# Nanobody variants against a plasmid stabilization protein

The target was a plasmid stabilization protein, or possibly one domain of it. The site addressed by the nanobody (VHH) comprised a strand near the N-terminus, its flanking loops and a neighboring helical surface.

Target sequence: MSLTYQLTLNRDAIKFVAKQERAVQERIRKSLLGLTVRPPVGDIRPMKGYDKRFRLRVGSYRILFEINHQEQVIYILAIDNRGDIY

Starting nanobody: EVQLVESGGRLVRTGGSLRLSCAASGFTFSSYSMGWFRQAPGKEREVVAAIESSAGITWHADFVKGRFTISRDNAKNTVYLQMNSLKPEDTAVYYCAANPYFWDLGEEKFVYWGQGTQVTVSS

All structures and outcomes were computed, so every effect on binding is a prediction that no experiment has checked. Each step made one change to the current lead, the best design up to that point. Residues are numbered sequentially along each chain, without an antibody numbering scheme, and belong to the nanobody unless identified as the target's.

## CDR2 and CDR3 against the helical surface

The first step, Ile57Trp in CDR2, scored below the starting design. Isoleucine had rested against target Leu7, Leu9, Leu32 and Leu33, and tryptophan exchanged the Leu9 contact for one with target Arg29. Ser54 gained a hydrogen bond to that arginine, but Trp103 lost contact with it, and Gly56 lost its backbone hydrogen bond with target Leu7. The bulky ring may have disturbed the pairing between CDR2 and the target strand.

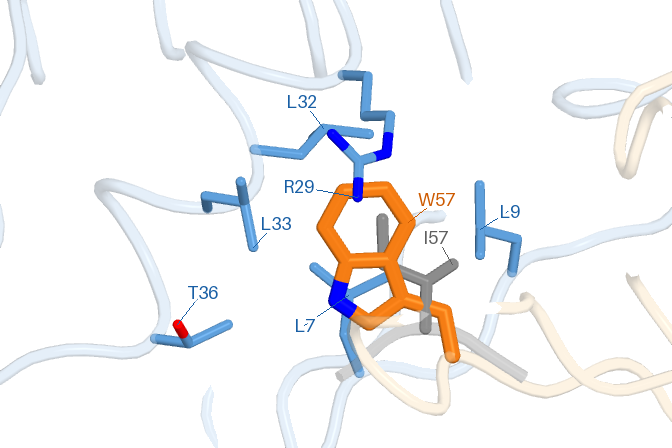
Ile57Trp, with the old side chain in gray, the new one in orange, and target residues including Leu7, Leu9 and Arg29 in blue. Each close-up shows one of several predicted models, with close polar atoms joined by dashes; only those that persist from model to model count as bonds in the text.

Trp103Thr in CDR3 scored far below the current lead, still the starting design. Tryptophan had spanned target Leu9, Ile14, Val17, Ala18, Gln25 and Arg29, whereas the threonine variant could not be placed reliably on the target. A small polar side chain probably left too much of this largely nonpolar patch uncovered.

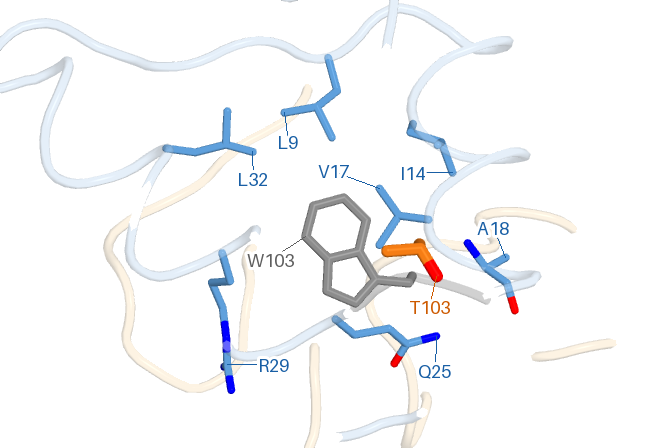
Trp103Thr beside target Leu9, Ile14, Val17 and Arg29.

Trp103Leu scored below the current lead. Leucine only grazed target Ile14. Phe102 picked up target Val17 and Arg29, while Ile57 lost target Leu9 and Trp59 lost target Asn10 and Arg11. Hydrophobic character alone seemed unable to replace the reach of an aromatic ring.

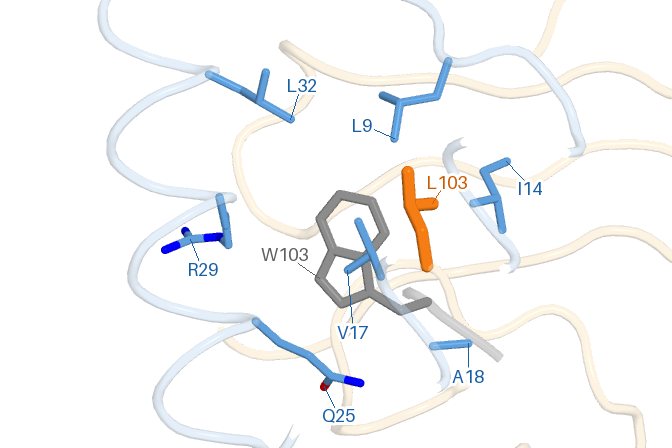
Trp103Leu among target Ile14, Val17, Ala18 and Gln25.

With Tyr101Phe, the design scored about level with the current lead, and tyrosine stayed. Either ring lay against target Arg22, which suggested that the hydroxyl contributed little.

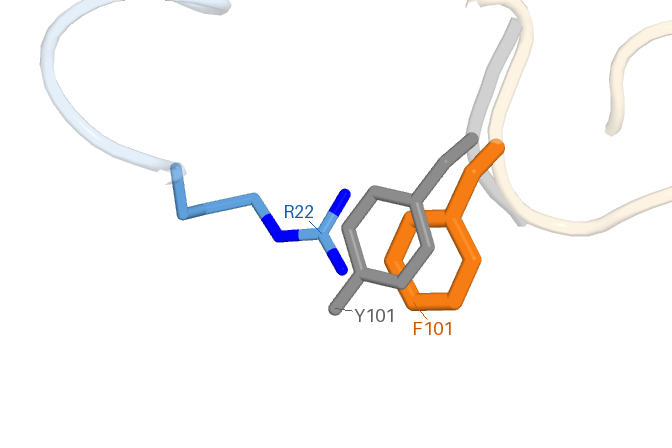
Tyr101Phe next to target Arg22.

Trp103Phe scored above the starting design and became the current lead. Phenylalanine kept the contacts with target Leu9, Ile14, Val17, Gln25 and Arg29, and traded target Ala18 for Leu32. Glu52 also settled against target Arg29 and Leu33, although Ile57 and Phe102 lost target Leu9 and Trp59 lost target Asn10. Taken with threonine and leucine, this suggested that the patch suited a flat aromatic side chain, with the smaller ring fitting better.

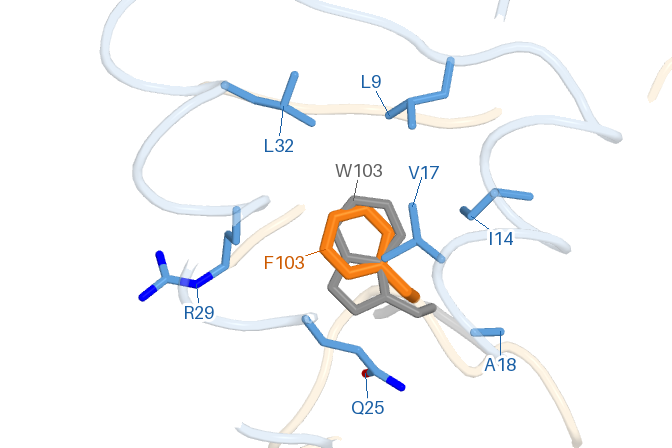
Trp103Phe with target Ile14, Val17, Ala18, Arg29 and Leu32.

## Around the target's arginines

Glu52Asp, made on the design now carrying Phe103, scored about the same and was not kept. Aspartate preserved the salt bridge with target Arg29 but gave up glutamate's packing against that residue and target Leu33. Ile57 and Phe103 also lost target Leu32. The charge pair appeared to matter more than the length of the side chain.

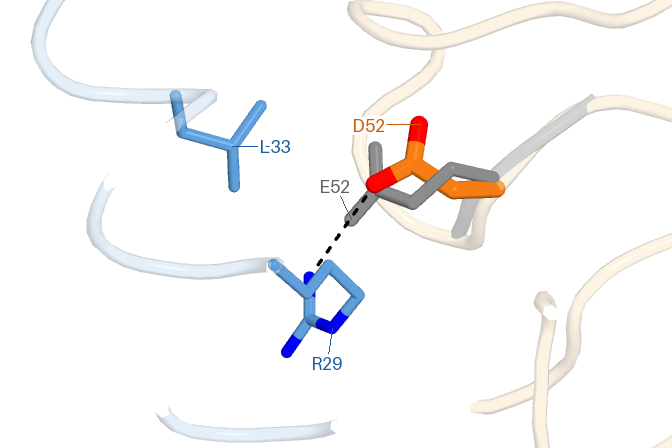
Glu52Asp near target Arg29 and Leu33.

Asp104Pro came in far below the current lead. Aspartate had only brushed target Ala18 and Arg22, yet with proline no dependable arrangement of the complex emerged. Such light contacts hardly explained the drop. Proline restricts the backbone and lacks an amide hydrogen, so it may have distorted CDR3 right beside Phe103.

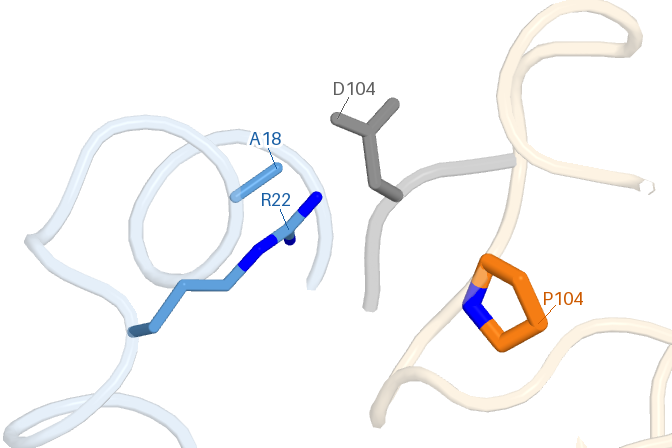
Asp104Pro laid onto the earlier design's pose, with target Ala18 and Arg22.

The change Tyr101Glu scored below the current lead. Where the ring had lain against target Arg22, glutamate made only a glancing contact despite its complementary charge. Glu52 lost its packing against target Arg29 and Leu33, while Ile57 regained target Leu9. An aromatic face can lie along an arginine side chain, and the acid was apparently a poor substitute.

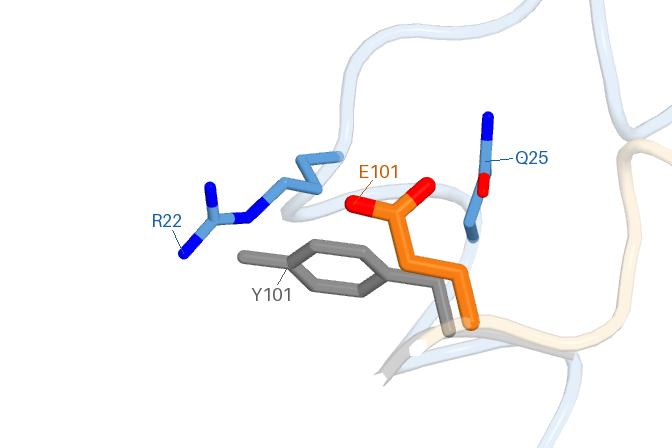
Tyr101Glu beside target Arg22 and Gln25.

Trp59Asp in CDR2 put the design far below the current lead. Tryptophan had covered target Ile14, and with aspartate the nanobody's position became uncertain. The likely cost was replacing a broad nonpolar surface with a small charged group beside a hydrophobic residue.

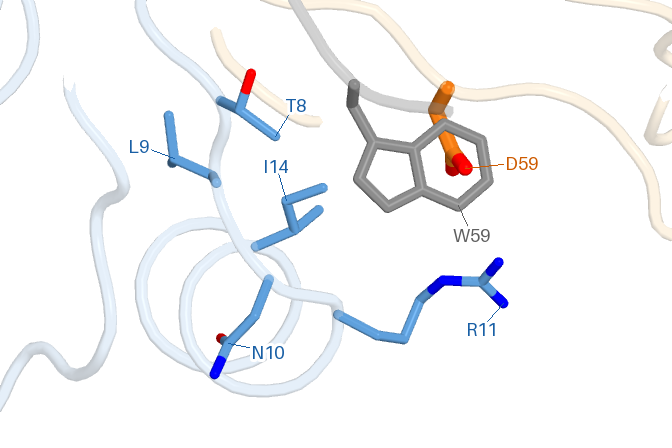
Trp59Asp with target Asn10, Arg11 and Ile14.

Glu52Leu scored far below the current lead. Glutamate had formed the salt bridge with target Arg29 and touched target Leu33, while the leucine variant gave no trustworthy model of the complex. Since aspartate had been tolerated, loss of the negative charge was the most plausible cause.

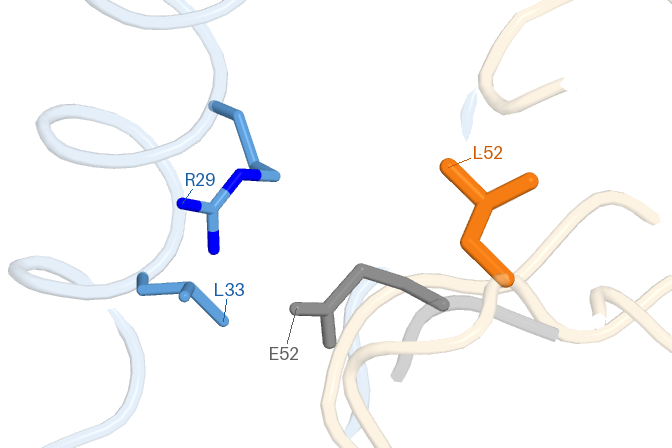
Glu52Leu alongside target Arg29 and Leu33.

At the next position, Ser53Tyr scored below the current lead. Serine had scarcely reached target Arg29. Tyrosine leaned against it, and Glu52 lost its own packing there. The ring may have competed with the glutamate for the same arginine, disturbing a more useful arrangement.

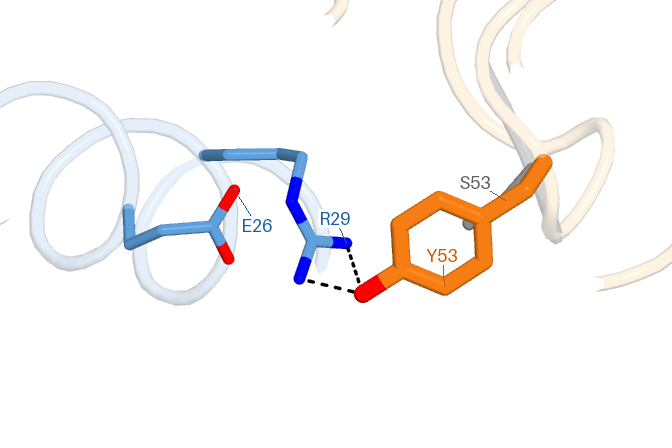
Ser53Tyr near target Glu26 and Arg29.

## The strand edge and the rim of the site

Gly56Glu scored on a par with the current lead, so glycine stayed. The backbone hydrogen bond with target Leu7 survived, and the new side chain reached target Leu33 and Thr36. Meanwhile, Glu52 lost target Leu33 and Ile57 lost target Leu32. There was evidently room for a side chain, but those losses, or a charge beside a leucine, may have offset the added packing.

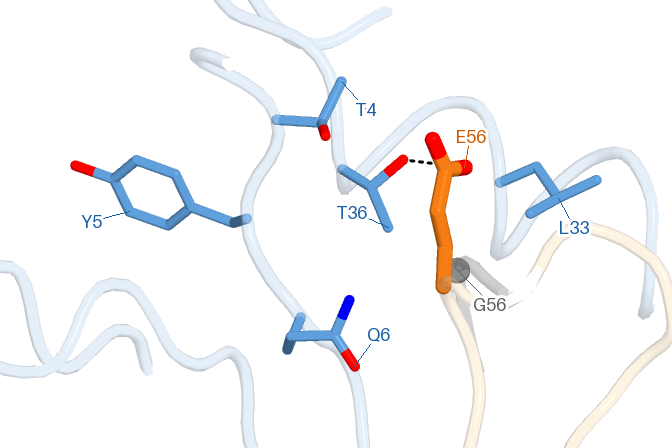
Gly56Glu with target Thr4, Leu33 and Thr36.

Asp104Glu scored above the current lead and was carried forward with Phe103. In place of aspartate's marginal contacts, glutamate formed a salt bridge with target Arg22, and both hydrogen-bonded to and packed against target Gln25. The charge was unchanged, so the extra methylene probably supplied the reach that the carboxylate needed.

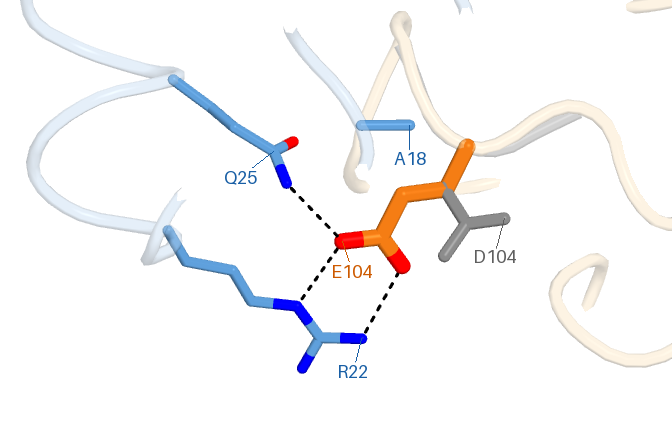
Asp104Glu beside target Ala18, Arg22 and Gln25.

Leu105Ile scored about even with this new lead and was not retained. Both isomers rested against target Arg11 and Ile14, so the position of the branch seemed to matter little.

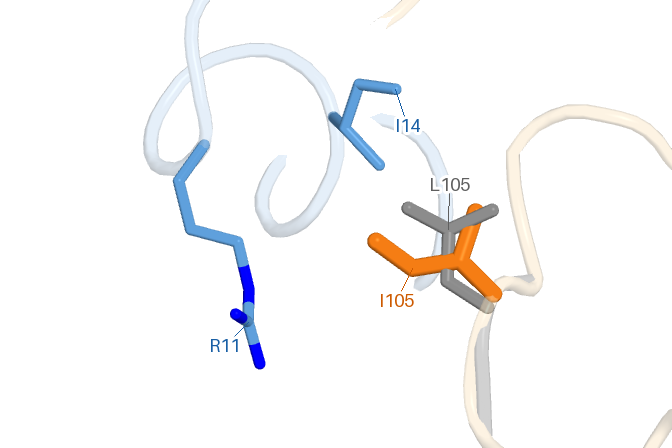
Leu105Ile next to target Arg11 and Ile14.

In CDR2, Ala55Ile scored far below the current lead. Alanine's backbone hydrogen bond to target Gln6 gave way to isoleucine contacts with target Arg29 and Leu33, and the nanobody shifted on the target. Ser54, Ile57 and Phe102 gained contacts, but Glu52 lost its packing and Gly56 lost its backbone bond with target Leu7. The new contacts apparently could not make up for the disrupted bonding along the strand.

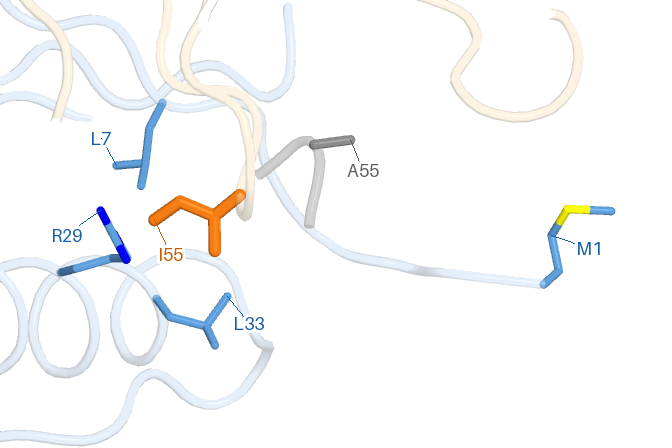
Ala55Ile among target Met1, Leu7, Arg29 and Leu33.

Ala55Val also scored far below the current lead. Valine lost the bond to target Gln6 and found no lasting contact of its own. Glu52 lost target Leu33, although Tyr101 gained a hydrogen bond to target Arg22. Valine and isoleucine both branch next to the backbone, a shape that this part of CDR2 may have been unable to accommodate.

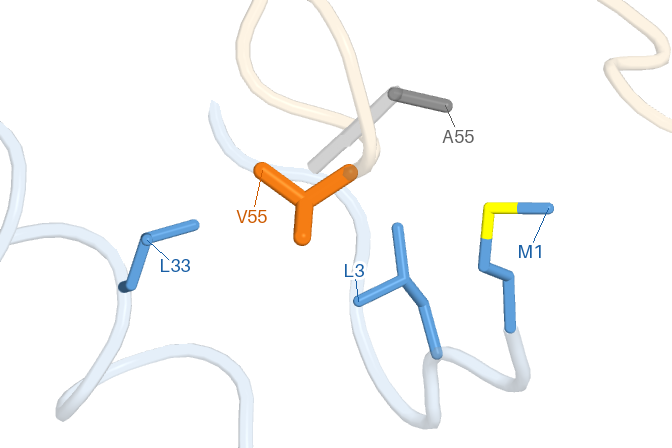
Ala55Val with target Met1, Leu3 and Leu33.

Ser31Gly in CDR1 scored much like the current lead, and serine remained. Neither residue made sustained contact with the target, consistent with a position outside the interface.

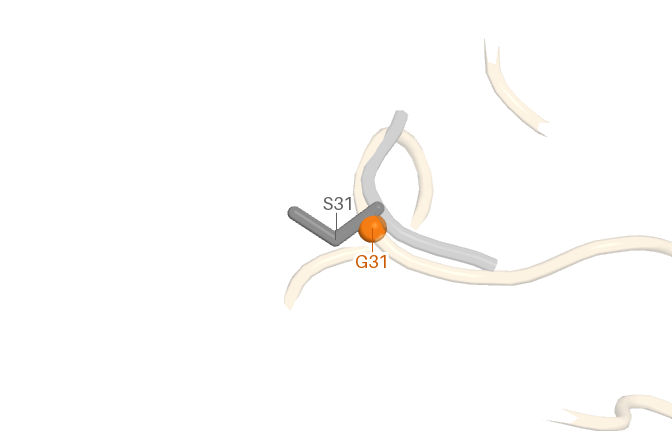
Ser31Gly, with no target residue close enough to be drawn.

Tyr101Asp landed far below the current lead. Aspartate replaced the ring's packing against target Arg22 with a salt bridge, and Lys109 no longer held its like charge near that arginine. Both effects looked favorable, though Glu52 lost its packing against target Arg29, and the contacts did not fully explain the size of the drop. With phenylalanine tolerated and both acids disfavored, an aromatic ring seemed more valuable here than an opposite charge.

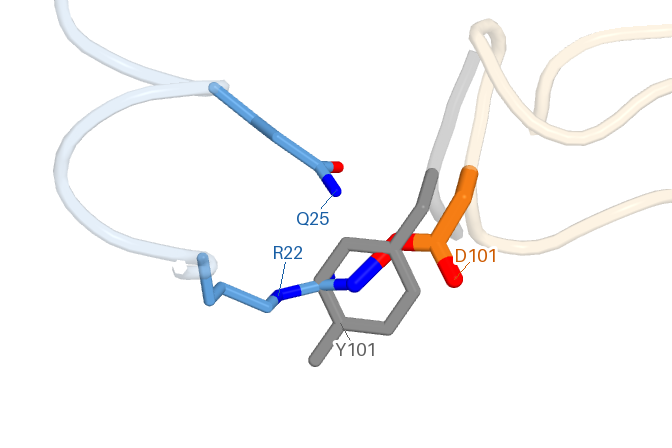
Tyr101Asp near target Arg22 and Gln25.

Gly56Leu scored above the current lead and took its place. Leucine kept the backbone bond with target Leu7 and nestled against target Thr4, Leu33 and Thr36. Thr58 gained a hydrogen bond to target Thr8 and Phe102 regained target Leu9, while Glu52 lost target Leu33. Glutamate had reached much of the same surface without benefit, which suggested that this spot was better filled by a nonpolar side chain.

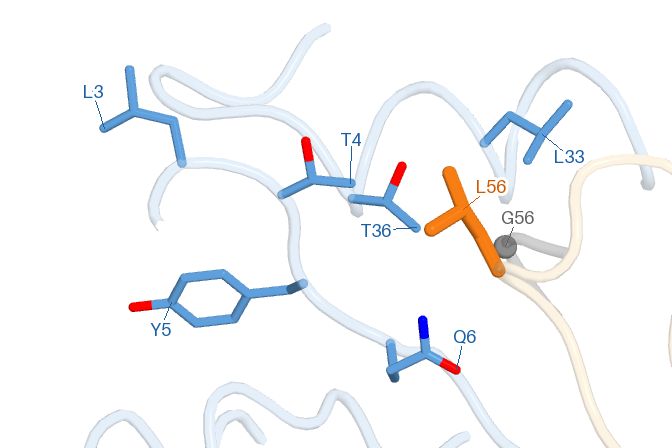
Gly56Leu beside target Thr4, Leu33 and Thr36.

## The interface as a whole

The best design combined Gly56Leu, Trp103Phe and Asp104Glu. It scored far above the start, and its interface was predicted with confidence.

Final nanobody: EVQLVESGGRLVRTGGSLRLSCAASGFTFSSYSMGWFRQAPGKEREVVAAIESSALITWHADFVKGRFTISRDNAKNTVYLQMNSLKPEDTAVYYCAANPYFFELGEEKFVYWGQGTQVTVSS

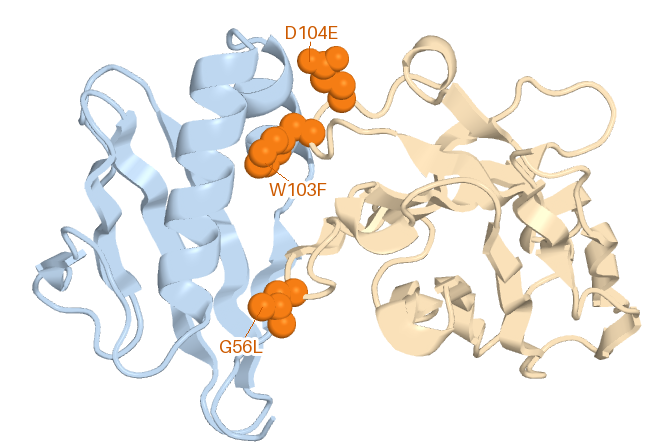
The final complex, with the target in pale blue, the nanobody in pale orange and the side chains that differ from the start as orange spheres.

Along the target strand, the predictions favored backbone pairing from positions 56 and 58 to target Leu7 and Leu9. It was best accompanied by a small alanine at 55, a nonpolar leucine at 56, isoleucine rather than tryptophan at 57, and Trp59 over target Ile14.

On the helical surface, they favored an aromatic ring at 103, preferably phenylalanine, with Phe102 and a leucine or isoleucine at 105 also covering target Ile14. Target Arg29 was best met by an acid of either length at 52, and target Arg22 by an aromatic ring at 101 together with glutamate at 104.

The predictions argued against beta-branched residues at 55, tyrosine at 53, loss of the charge at 52 or the ring at 103, acids at 59 or 101, and proline at 104. Added contacts tended to help predicted binding when they left the strand pairing, the aromatic packing and the salt bridge to target Arg29 in place.